# Antibody Variants Against a Response Regulator Receiver Protein

Our target is a response regulator receiver protein: MQTIILYIGRDTEITVVMNRLLNARPEWKGICVCLDEEAVAICKAQHIDLVLLGNGIDHEAEKALKVSLLELRPGLKIIQHYGGGSGLLYGEIMTALHQV

The starting antibody Fv, with each chain numbered sequentially, is: VH: QVQLQESGPGLVKPSQTLSLTCSFSGFSLSTSKYGVGWIRQPSGKGLEWLAHIWSRDFKSYNPSLKSRLTISKDTSKNQVSLKITSVTAADTAVYFCARANILQDSLDSWGQGTLVTVSS VL: DIQMTQSTSSLSASVGDRVTITCRASQSIDDFLNWYQQKPGKAVKLLIYWASTLQSGVPSRFSGSGSGTDYTLTISSLQQEDFATYFCQQNSSLPLTFGQGTKLEIK

Every structure and outcome here is predicted by a structural model, plausible but unconfirmed by measurement.

## Light-chain S92F

We begin with light-chain S92F, replacing a serine that hydrogen-bonds to target Arg25 through both its backbone and its side chain. This design is predicted to perform far worse than its parent, the starting antibody.

The model finds no convincing way to dock it. Phenylalanine lacks the hydroxyl and is much bigger, so I suspect it loses a bond and crowds its neighbors too. We keep the serine.

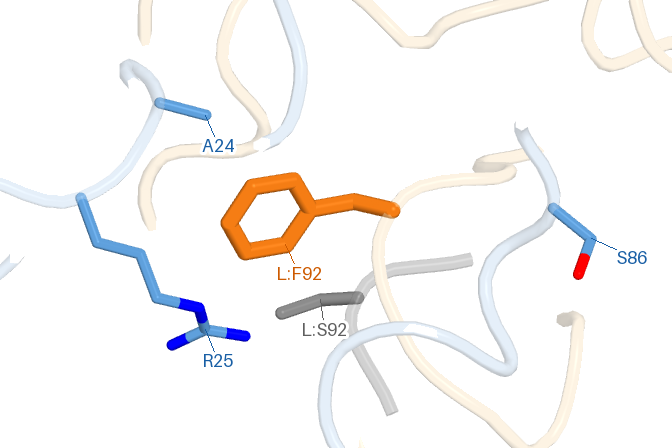
Light-chain S92F beside target Ala24, Arg25 and Ser86, with the old side chain gray, the new one orange and the target's residues blue. Only one of the repeated predictions is pictured each time, with dashes for its possible hydrogen bonds; a bond that most other predictions lack is treated as absent in the text.

## Heavy-chain R56H and light-chain L94I

Now take heavy-chain R56H together with light-chain L94I. The arginine lies against target Asn55 and hydrogen-bonds to it, while the leucine touches target Gly87 and Leu88. For this pair, the model expects binding to fall sharply.

There is no reliable complex to inspect. Histidine may be too short, or isoleucine's branch may fit badly, but we can't assign the blame. Neither mutation is kept.

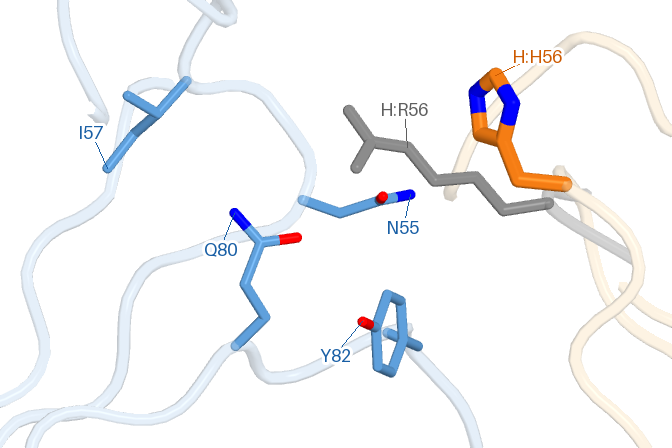
Heavy-chain R56H, overlaid on the parent's pose, with target Asn55, Ile57, Gln80 and Tyr82.

## Heavy-chain F58Y

Heavy-chain F58Y adds a hydroxyl to a CDR-H2 ring that rests on target Tyr82 and Leu88. Here's my read on the prediction: probably a gain in affinity.

The tyrosine keeps those contacts and also reaches target Gly83 and Glu92, hydrogen-bonding to the glutamate. Gaining a polar partner while preserving the ring plausibly helps here, even though heavy-chain Asp105 loses touch with target Gly85. This design becomes the parent.

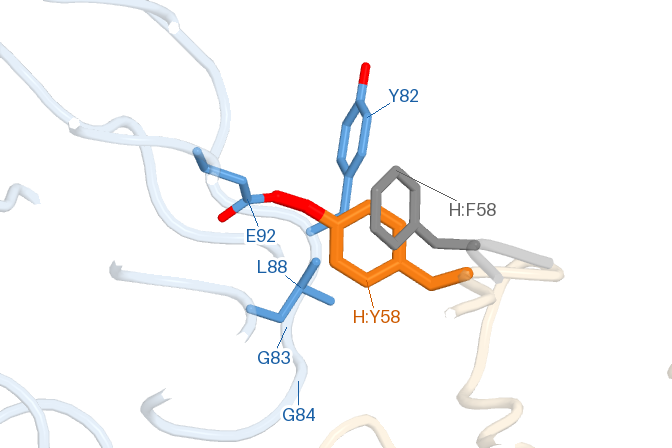
Heavy-chain F58Y among target Tyr82, Gly83, Gly84, Leu88 and Glu92.

## Heavy-chain K33R and L103N

Heavy-chain K33R and L103N face the same patch. The lysine forms salt bridges with target Asp11 and Glu13 and touches Ile14; the leucine sits on target Glu13, Ile14 and Val17. Against the target, this design is predicted to do much worse than the parent.

Its placement is too uncertain to give us contacts. Asparagine seems a poor match for a partly greasy helix face, but the arginine could be just as responsible. We drop both.

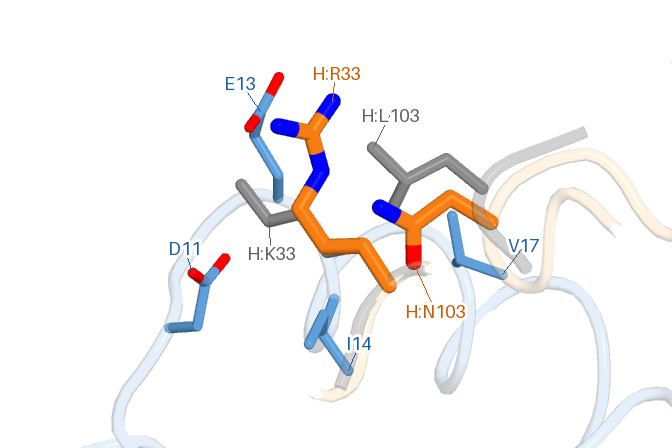
Heavy-chain K33R and L103N, superimposed on the parent's pose, with target Asp11, Glu13, Ile14 and Val17.

## Heavy-chain K33R

What about heavy-chain K33R alone? It preserves the positive charge in CDR-H1, where the lysine meets target Asp11, Glu13 and Ile14. The model expects binding to fall steeply.

Arginine still makes both salt bridges, but no longer touches target Ile14. Contacts also rearrange in CDR-H2, where heavy-chain Tyr58 stops packing against target Leu88 and Glu92. My inference is that shape matters as well as charge, and that the broad guanidinium group disturbs the fit. Lysine stays.

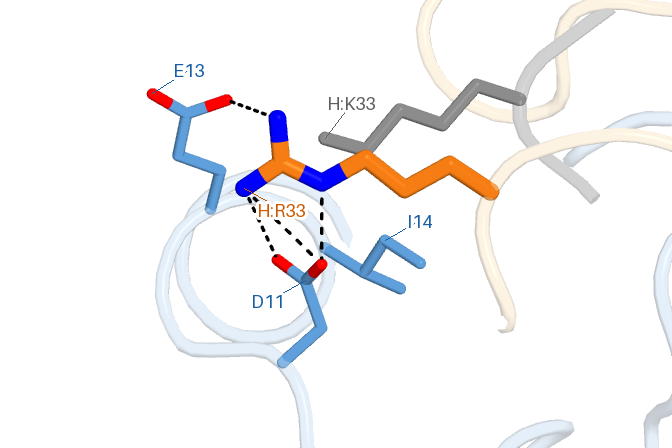
Heavy-chain K33R with target Asp11, Glu13 and Ile14.

## Heavy-chain W54S and I102S

Heavy-chain W54S and I102S shrink two hydrophobic side chains. The tryptophan covers target Gly84, and the isoleucine covers target Gly83 and Gly84. My read on this prediction: probably a large loss in affinity.

The model can't settle on a binding mode. Glycine has no side chain, so the antibody presumably has to supply the bulk to meet this loop, and two serines supply little. We can't separate their effects, and we keep neither.

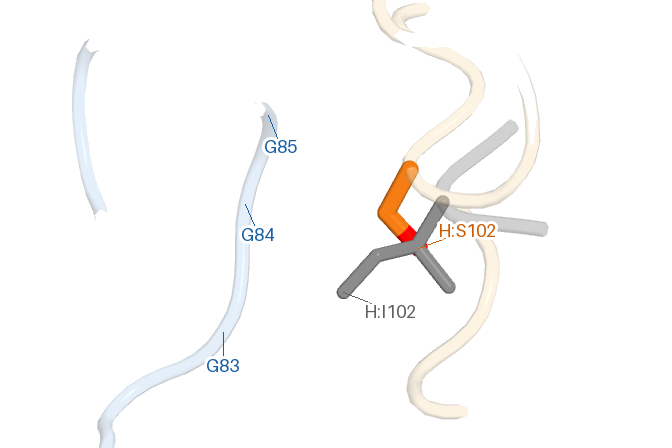
Heavy-chain I102S next to target Gly83, Gly84 and Gly85.

## Heavy-chain D105H

In CDR-H3, heavy-chain D105H replaces an aspartate that hydrogen-bonds to both the backbone and the side chain of target Ser86. In the model, this design performs far worse than the parent.

No trustworthy structure emerges. A compact carboxylate can accept bonds from neighboring donors, and a bulkier imidazole ring probably can't reproduce that arrangement. The aspartate remains.

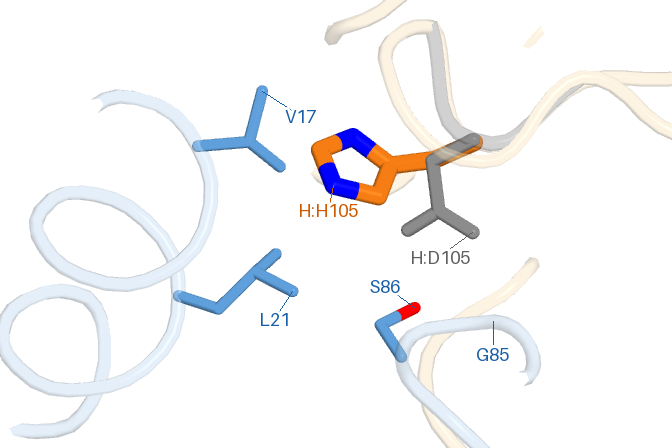
Heavy-chain D105H, placed on the parent's pose, with target Val17, Leu21, Gly85 and Ser86.

## Heavy-chain L103E

Heavy-chain L103E puts a carboxylate where leucine meets target Glu13, Ile14 and Val17. For this mutation, the model expects binding to fall.

The glutamate finds no stable partner, and the antibody shifts. Some contacts appear elsewhere, but heavy-chain Lys33 loses its salt bridges and its hold on target Ile14. An acid is likely unwelcome beside target Glu13 and those hydrophobic side chains, so we keep leucine.

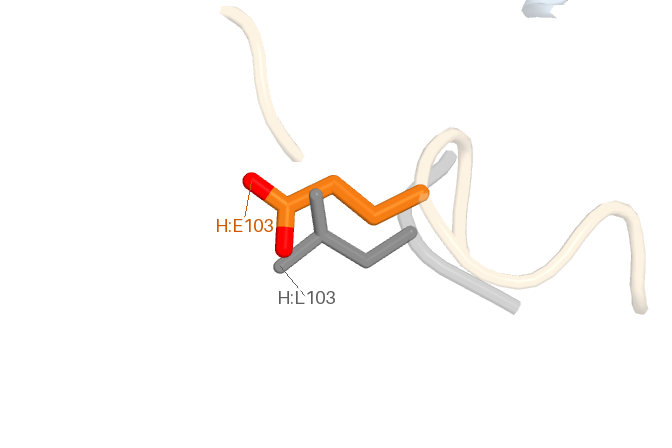
Heavy-chain L103E, with the parent overlaid on the new pose and no target residue near enough to draw.

## Light-chain D30Y

Over in CDR-L1, light-chain D30Y replaces an aspartate that leans against target Arg25. Here's how I read the model: probably a gain in affinity.

Tyrosine spreads across target Ala24, Arg25 and Pro26. Meanwhile, light-chain Phe32 lets go of that arginine, and heavy-chain Tyr58 gains a hydrogen bond to the backbone of target Gln80. The aspartate had no salt bridge to give up, so a broad ring may simply use this surface better. This is our new parent.

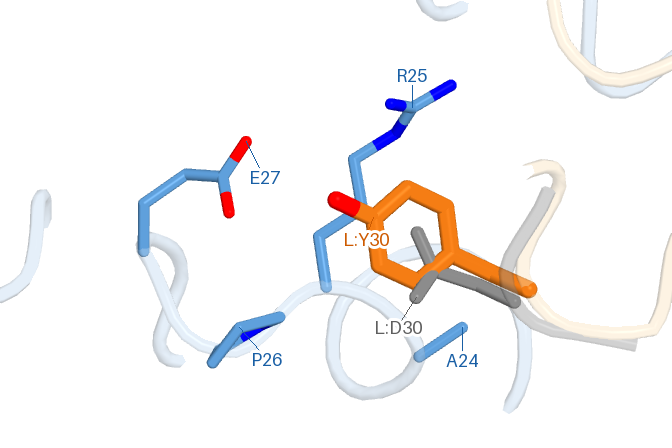
Light-chain D30Y alongside target Ala24, Arg25, Pro26 and Glu27.

## Heavy-chain Y58D and L103I

Next come heavy-chain Y58D and L103I. The tyrosine bonds to target Gln80 and Glu92 and touches His81, Tyr82, Gly83 and Leu88; the leucine covers target Glu13, Ile14 and Val17. This design is predicted to perform on par with the parent.

Isoleucine preserves the leucine's contacts. Aspartate gives up the ring's contacts and sits near the like charge of target Glu92, while heavy-chain Ser55 loses its bond to target Asn55. The contacts don't explain why that costs so little. The parent stands.

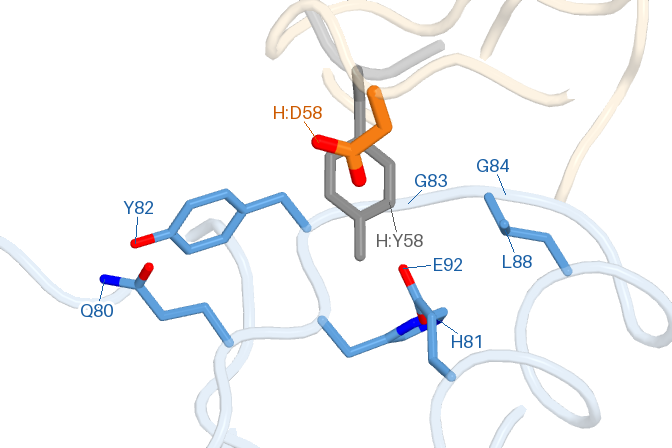
Heavy-chain Y58D with target Gln80 through Gly84, Leu88 and Glu92.

## Heavy-chain Y58F

Heavy-chain Y58F takes away the hydroxyl that bonds to target Glu92 and the Gln80 backbone. Here the model expects binding to hold.

Phenylalanine still contacts target Tyr82, Gly83, Leu88 and Glu92, and nearby contacts reshuffle. Remember that tyrosine beat phenylalanine before light-chain Tyr30 arrived, so the hydroxyl's value may depend on the rest of the interface. We continue with tyrosine.

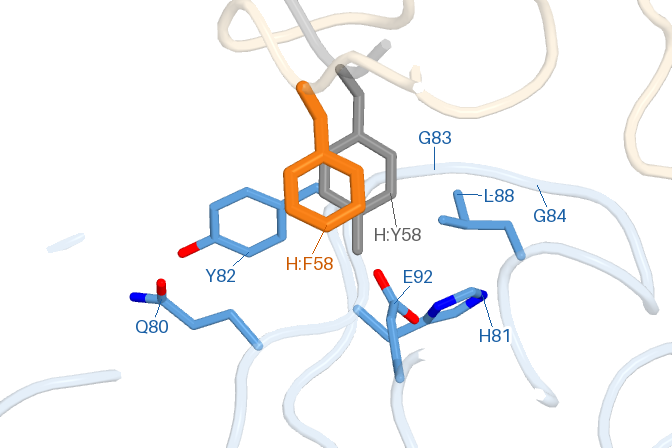
Heavy-chain Y58F facing target Gln80 through Gly84, Leu88 and Glu92.

## Heavy-chain L107I and light-chain S93I

Now we combine heavy-chain L107I with light-chain S93I. The leucine has no lasting contact with the target, and the serine touches target Tyr90. My read on the computed result: probably a gain in affinity.

Heavy-chain Ile107 stays off the target, and light-chain Ile93 meets the same tyrosine. A hydrophobic side chain may suit that ring better, although the heavy-chain mutation could help by shaping CDR-H3. Neither gets sole credit, and both pass into the new parent.

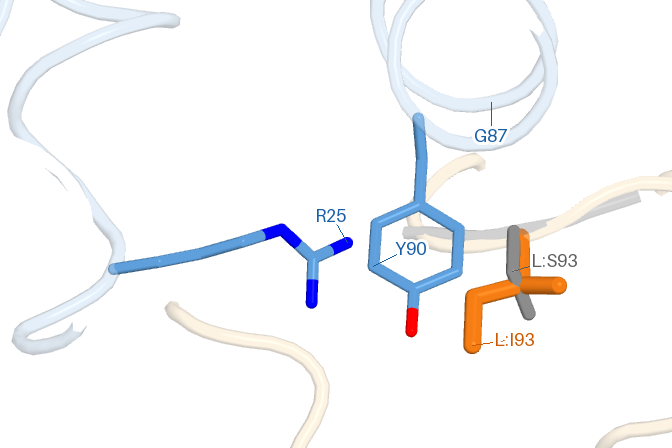
Light-chain S93I near target Arg25, Gly87 and Tyr90.

## Light-chain Y30R

Light-chain Y30R exchanges the ring lying on target Arg25 and Pro26 for a long, positive side chain. Against the target, this design is predicted to fare worse than the parent.

Arginine reaches both residues, but brings its charge close to target Arg25. Repulsion is the likely cost, perhaps along with losing the flat ring. We retain tyrosine.

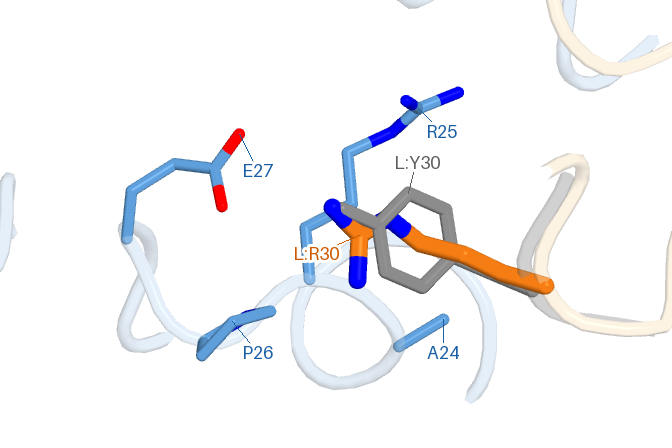
Light-chain Y30R beside target Ala24, Arg25, Pro26 and Glu27.

## Heavy-chain Y58K and D105Q

Consider heavy-chain Y58K with D105Q. The tyrosine spans target Gln80, Tyr82, Gly83, Leu88 and Glu92, and the aspartate bonds to target Ser86. The model expects binding to stay about level.

Lysine touches target Leu88 and forms a salt bridge with Glu92. Glutamine keeps the bond to the backbone of target Ser86, loses the one to its side chain, and touches Leu21 and Gly85. Gains may be offsetting losses. Neither mutation is carried forward.

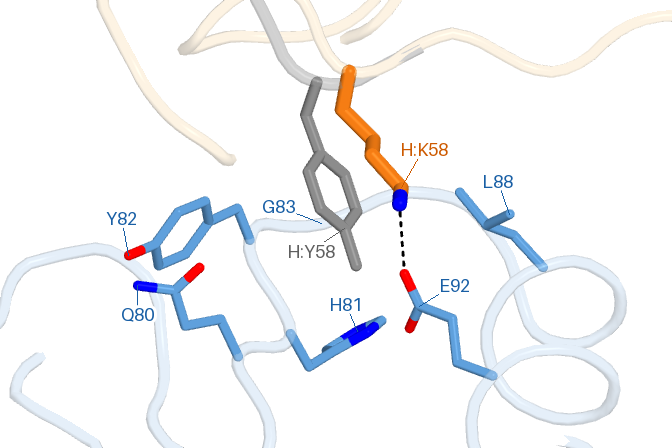
Heavy-chain Y58K with target Gln80 through Gly83, Leu88 and Glu92.

## Heavy-chain L103H

Heavy-chain L103H offers a polar ring to target Glu13, Ile14 and Val17, the leucine's partners. Here's my read on the model's answer: probably a loss in affinity.

Histidine touches target Glu13 and Val17 but misses Ile14, and heavy-chain Lys33 again loses its salt bridges and packing. We saw that with glutamate too, which suggests that an aliphatic residue here helps seat the lysine. Leucine stays.

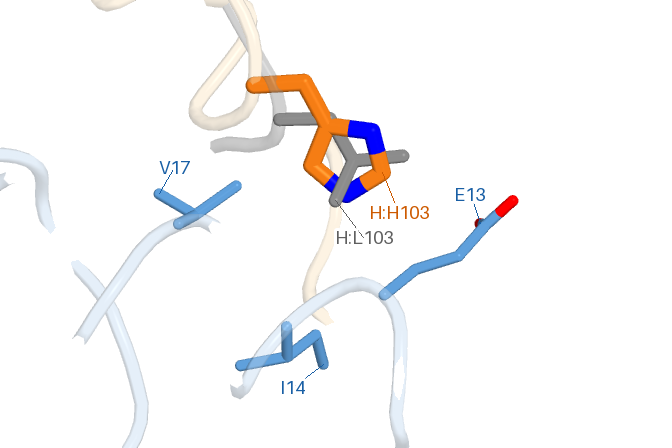
Heavy-chain L103H against target Glu13, Ile14 and Val17.

## Light-chain I93V

Light-chain I93V trims one carbon from the side chain on target Tyr90. In the prediction, this design performs about as well as the parent.

Valine still reaches the ring, although heavy-chain Arg56 loses a hydrogen bond to target Tyr82. The smaller branched side chain appears sufficient, but offers no reason to replace isoleucine.

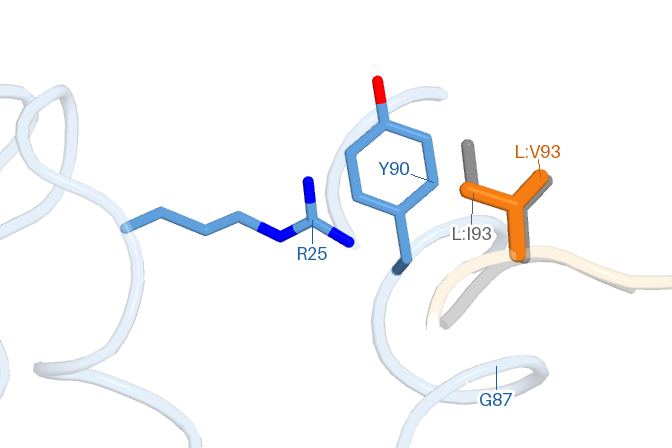
Light-chain I93V with target Arg25, Gly87 and Tyr90.

## Heavy-chain Y58P

Heavy-chain Y58P puts proline in place of the tyrosine that bonds to target Gln80 and Glu92 and rests on Tyr82, Gly83 and Leu88. For this mutation, the model expects binding to hold.

Proline only grazes target Tyr82, while heavy-chain Arg56 gains contact with target Asn55. That hardly explains the tie, though it suggests the rest of the interface can manage without the ring. The parent is unchanged.

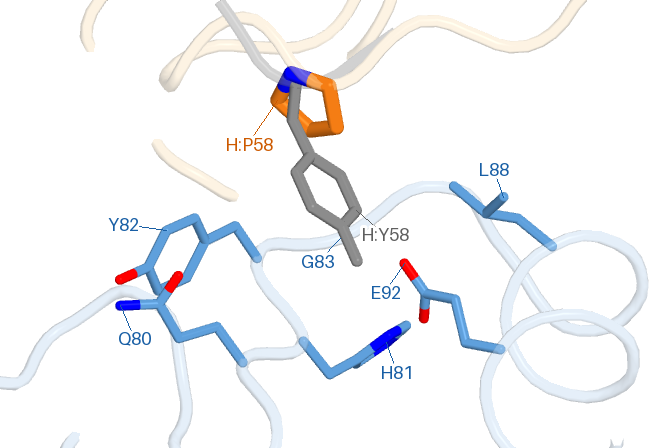
Heavy-chain Y58P near target Gln80 through Gly83, Leu88 and Glu92.

## Heavy-chain D105E and light-chain N91D

Heavy-chain D105E and light-chain N91D alter two residues that hydrogen-bond to target Ser86; the asparagine also bonds backbone to backbone with target Gly87. My read on predicted affinity: probably no real difference.

Those bonds all survive. The glutamate now lies against target Leu21 and Gly85, and the aspartate adds a bond to the backbone of target Gly87. Both still offer oxygen acceptors, which probably preserves the network. We stay with the parent.

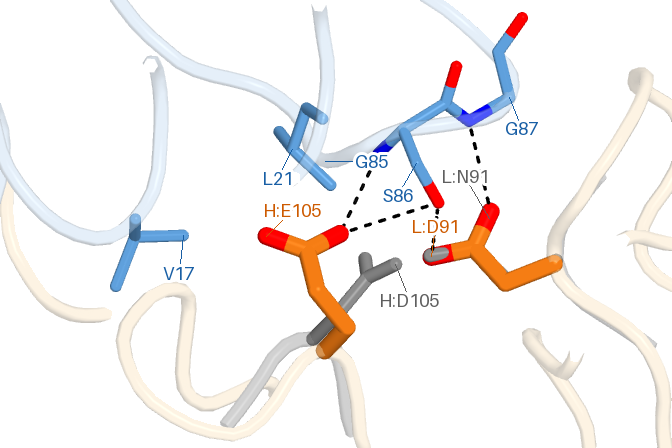
Heavy-chain D105E and light-chain N91D around target Val17, Leu21, Gly85, Ser86 and Gly87.

## Heavy-chain F58Y and L107I with light-chain D30Y and S93I

The best design overall carries these four mutations and is predicted to bind far better than the start, with a confidently modelled interface.

Its sequence is: VH: QVQLQESGPGLVKPSQTLSLTCSFSGFSLSTSKYGVGWIRQPSGKGLEWLAHIWSRDYKSYNPSLKSRLTISKDTSKNQVSLKITSVTAADTAVYFCARANILQDSIDSWGQGTLVTVSS VL: DIQMTQSTSSLSASVGDRVTITCRASQSIYDFLNWYQQKPGKAVKLLIYWASTLQSGVPSRFSGSGSGTDYTLTISSLQQEDFATYFCQQNSILPLTFGQGTKLEIK

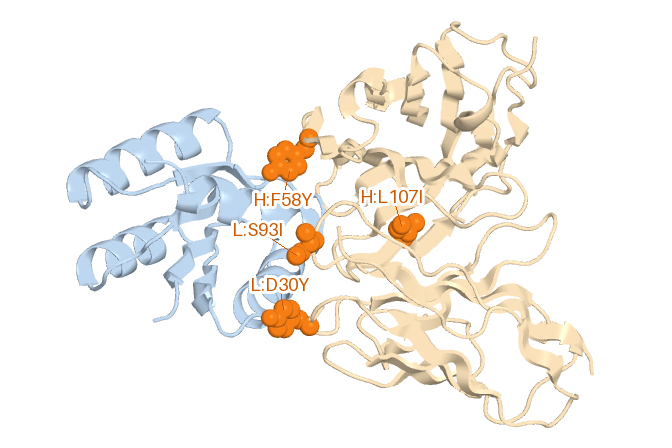
The whole final complex, with the target pale blue, the antibody pale orange and the side chains that differ from the start as orange spheres.

So what does this target want? At its Asp11, Glu13, Ile14 and Val17 patch, the predictions favor heavy-chain Lys33 and an aliphatic residue at heavy-chain 103, leucine or possibly isoleucine. They argue against arginine at the first position, and glutamate or histidine at the second.

Over the target's glycine loop, they favor keeping the bulk of heavy-chain Trp54 and Ile102, tested only together. Heavy-chain Arg56 and light-chain Leu94 are likewise best retained as a pair. Around target Ser86, the model prefers hydrogen-bonding acids or amides at heavy-chain 105 and light-chain 91, and rejects histidine at the former.

Near target Arg25, it favors a small serine over phenylalanine at light-chain 92, and tyrosine over either charged residue tried at light-chain 30. Isoleucine or valine at light-chain 93 appears to suit target Tyr90. Heavy-chain 58 benefits from tyrosine early on but proves forgiving in later parents, so a position with many predicted contacts need not be one that carries the interface.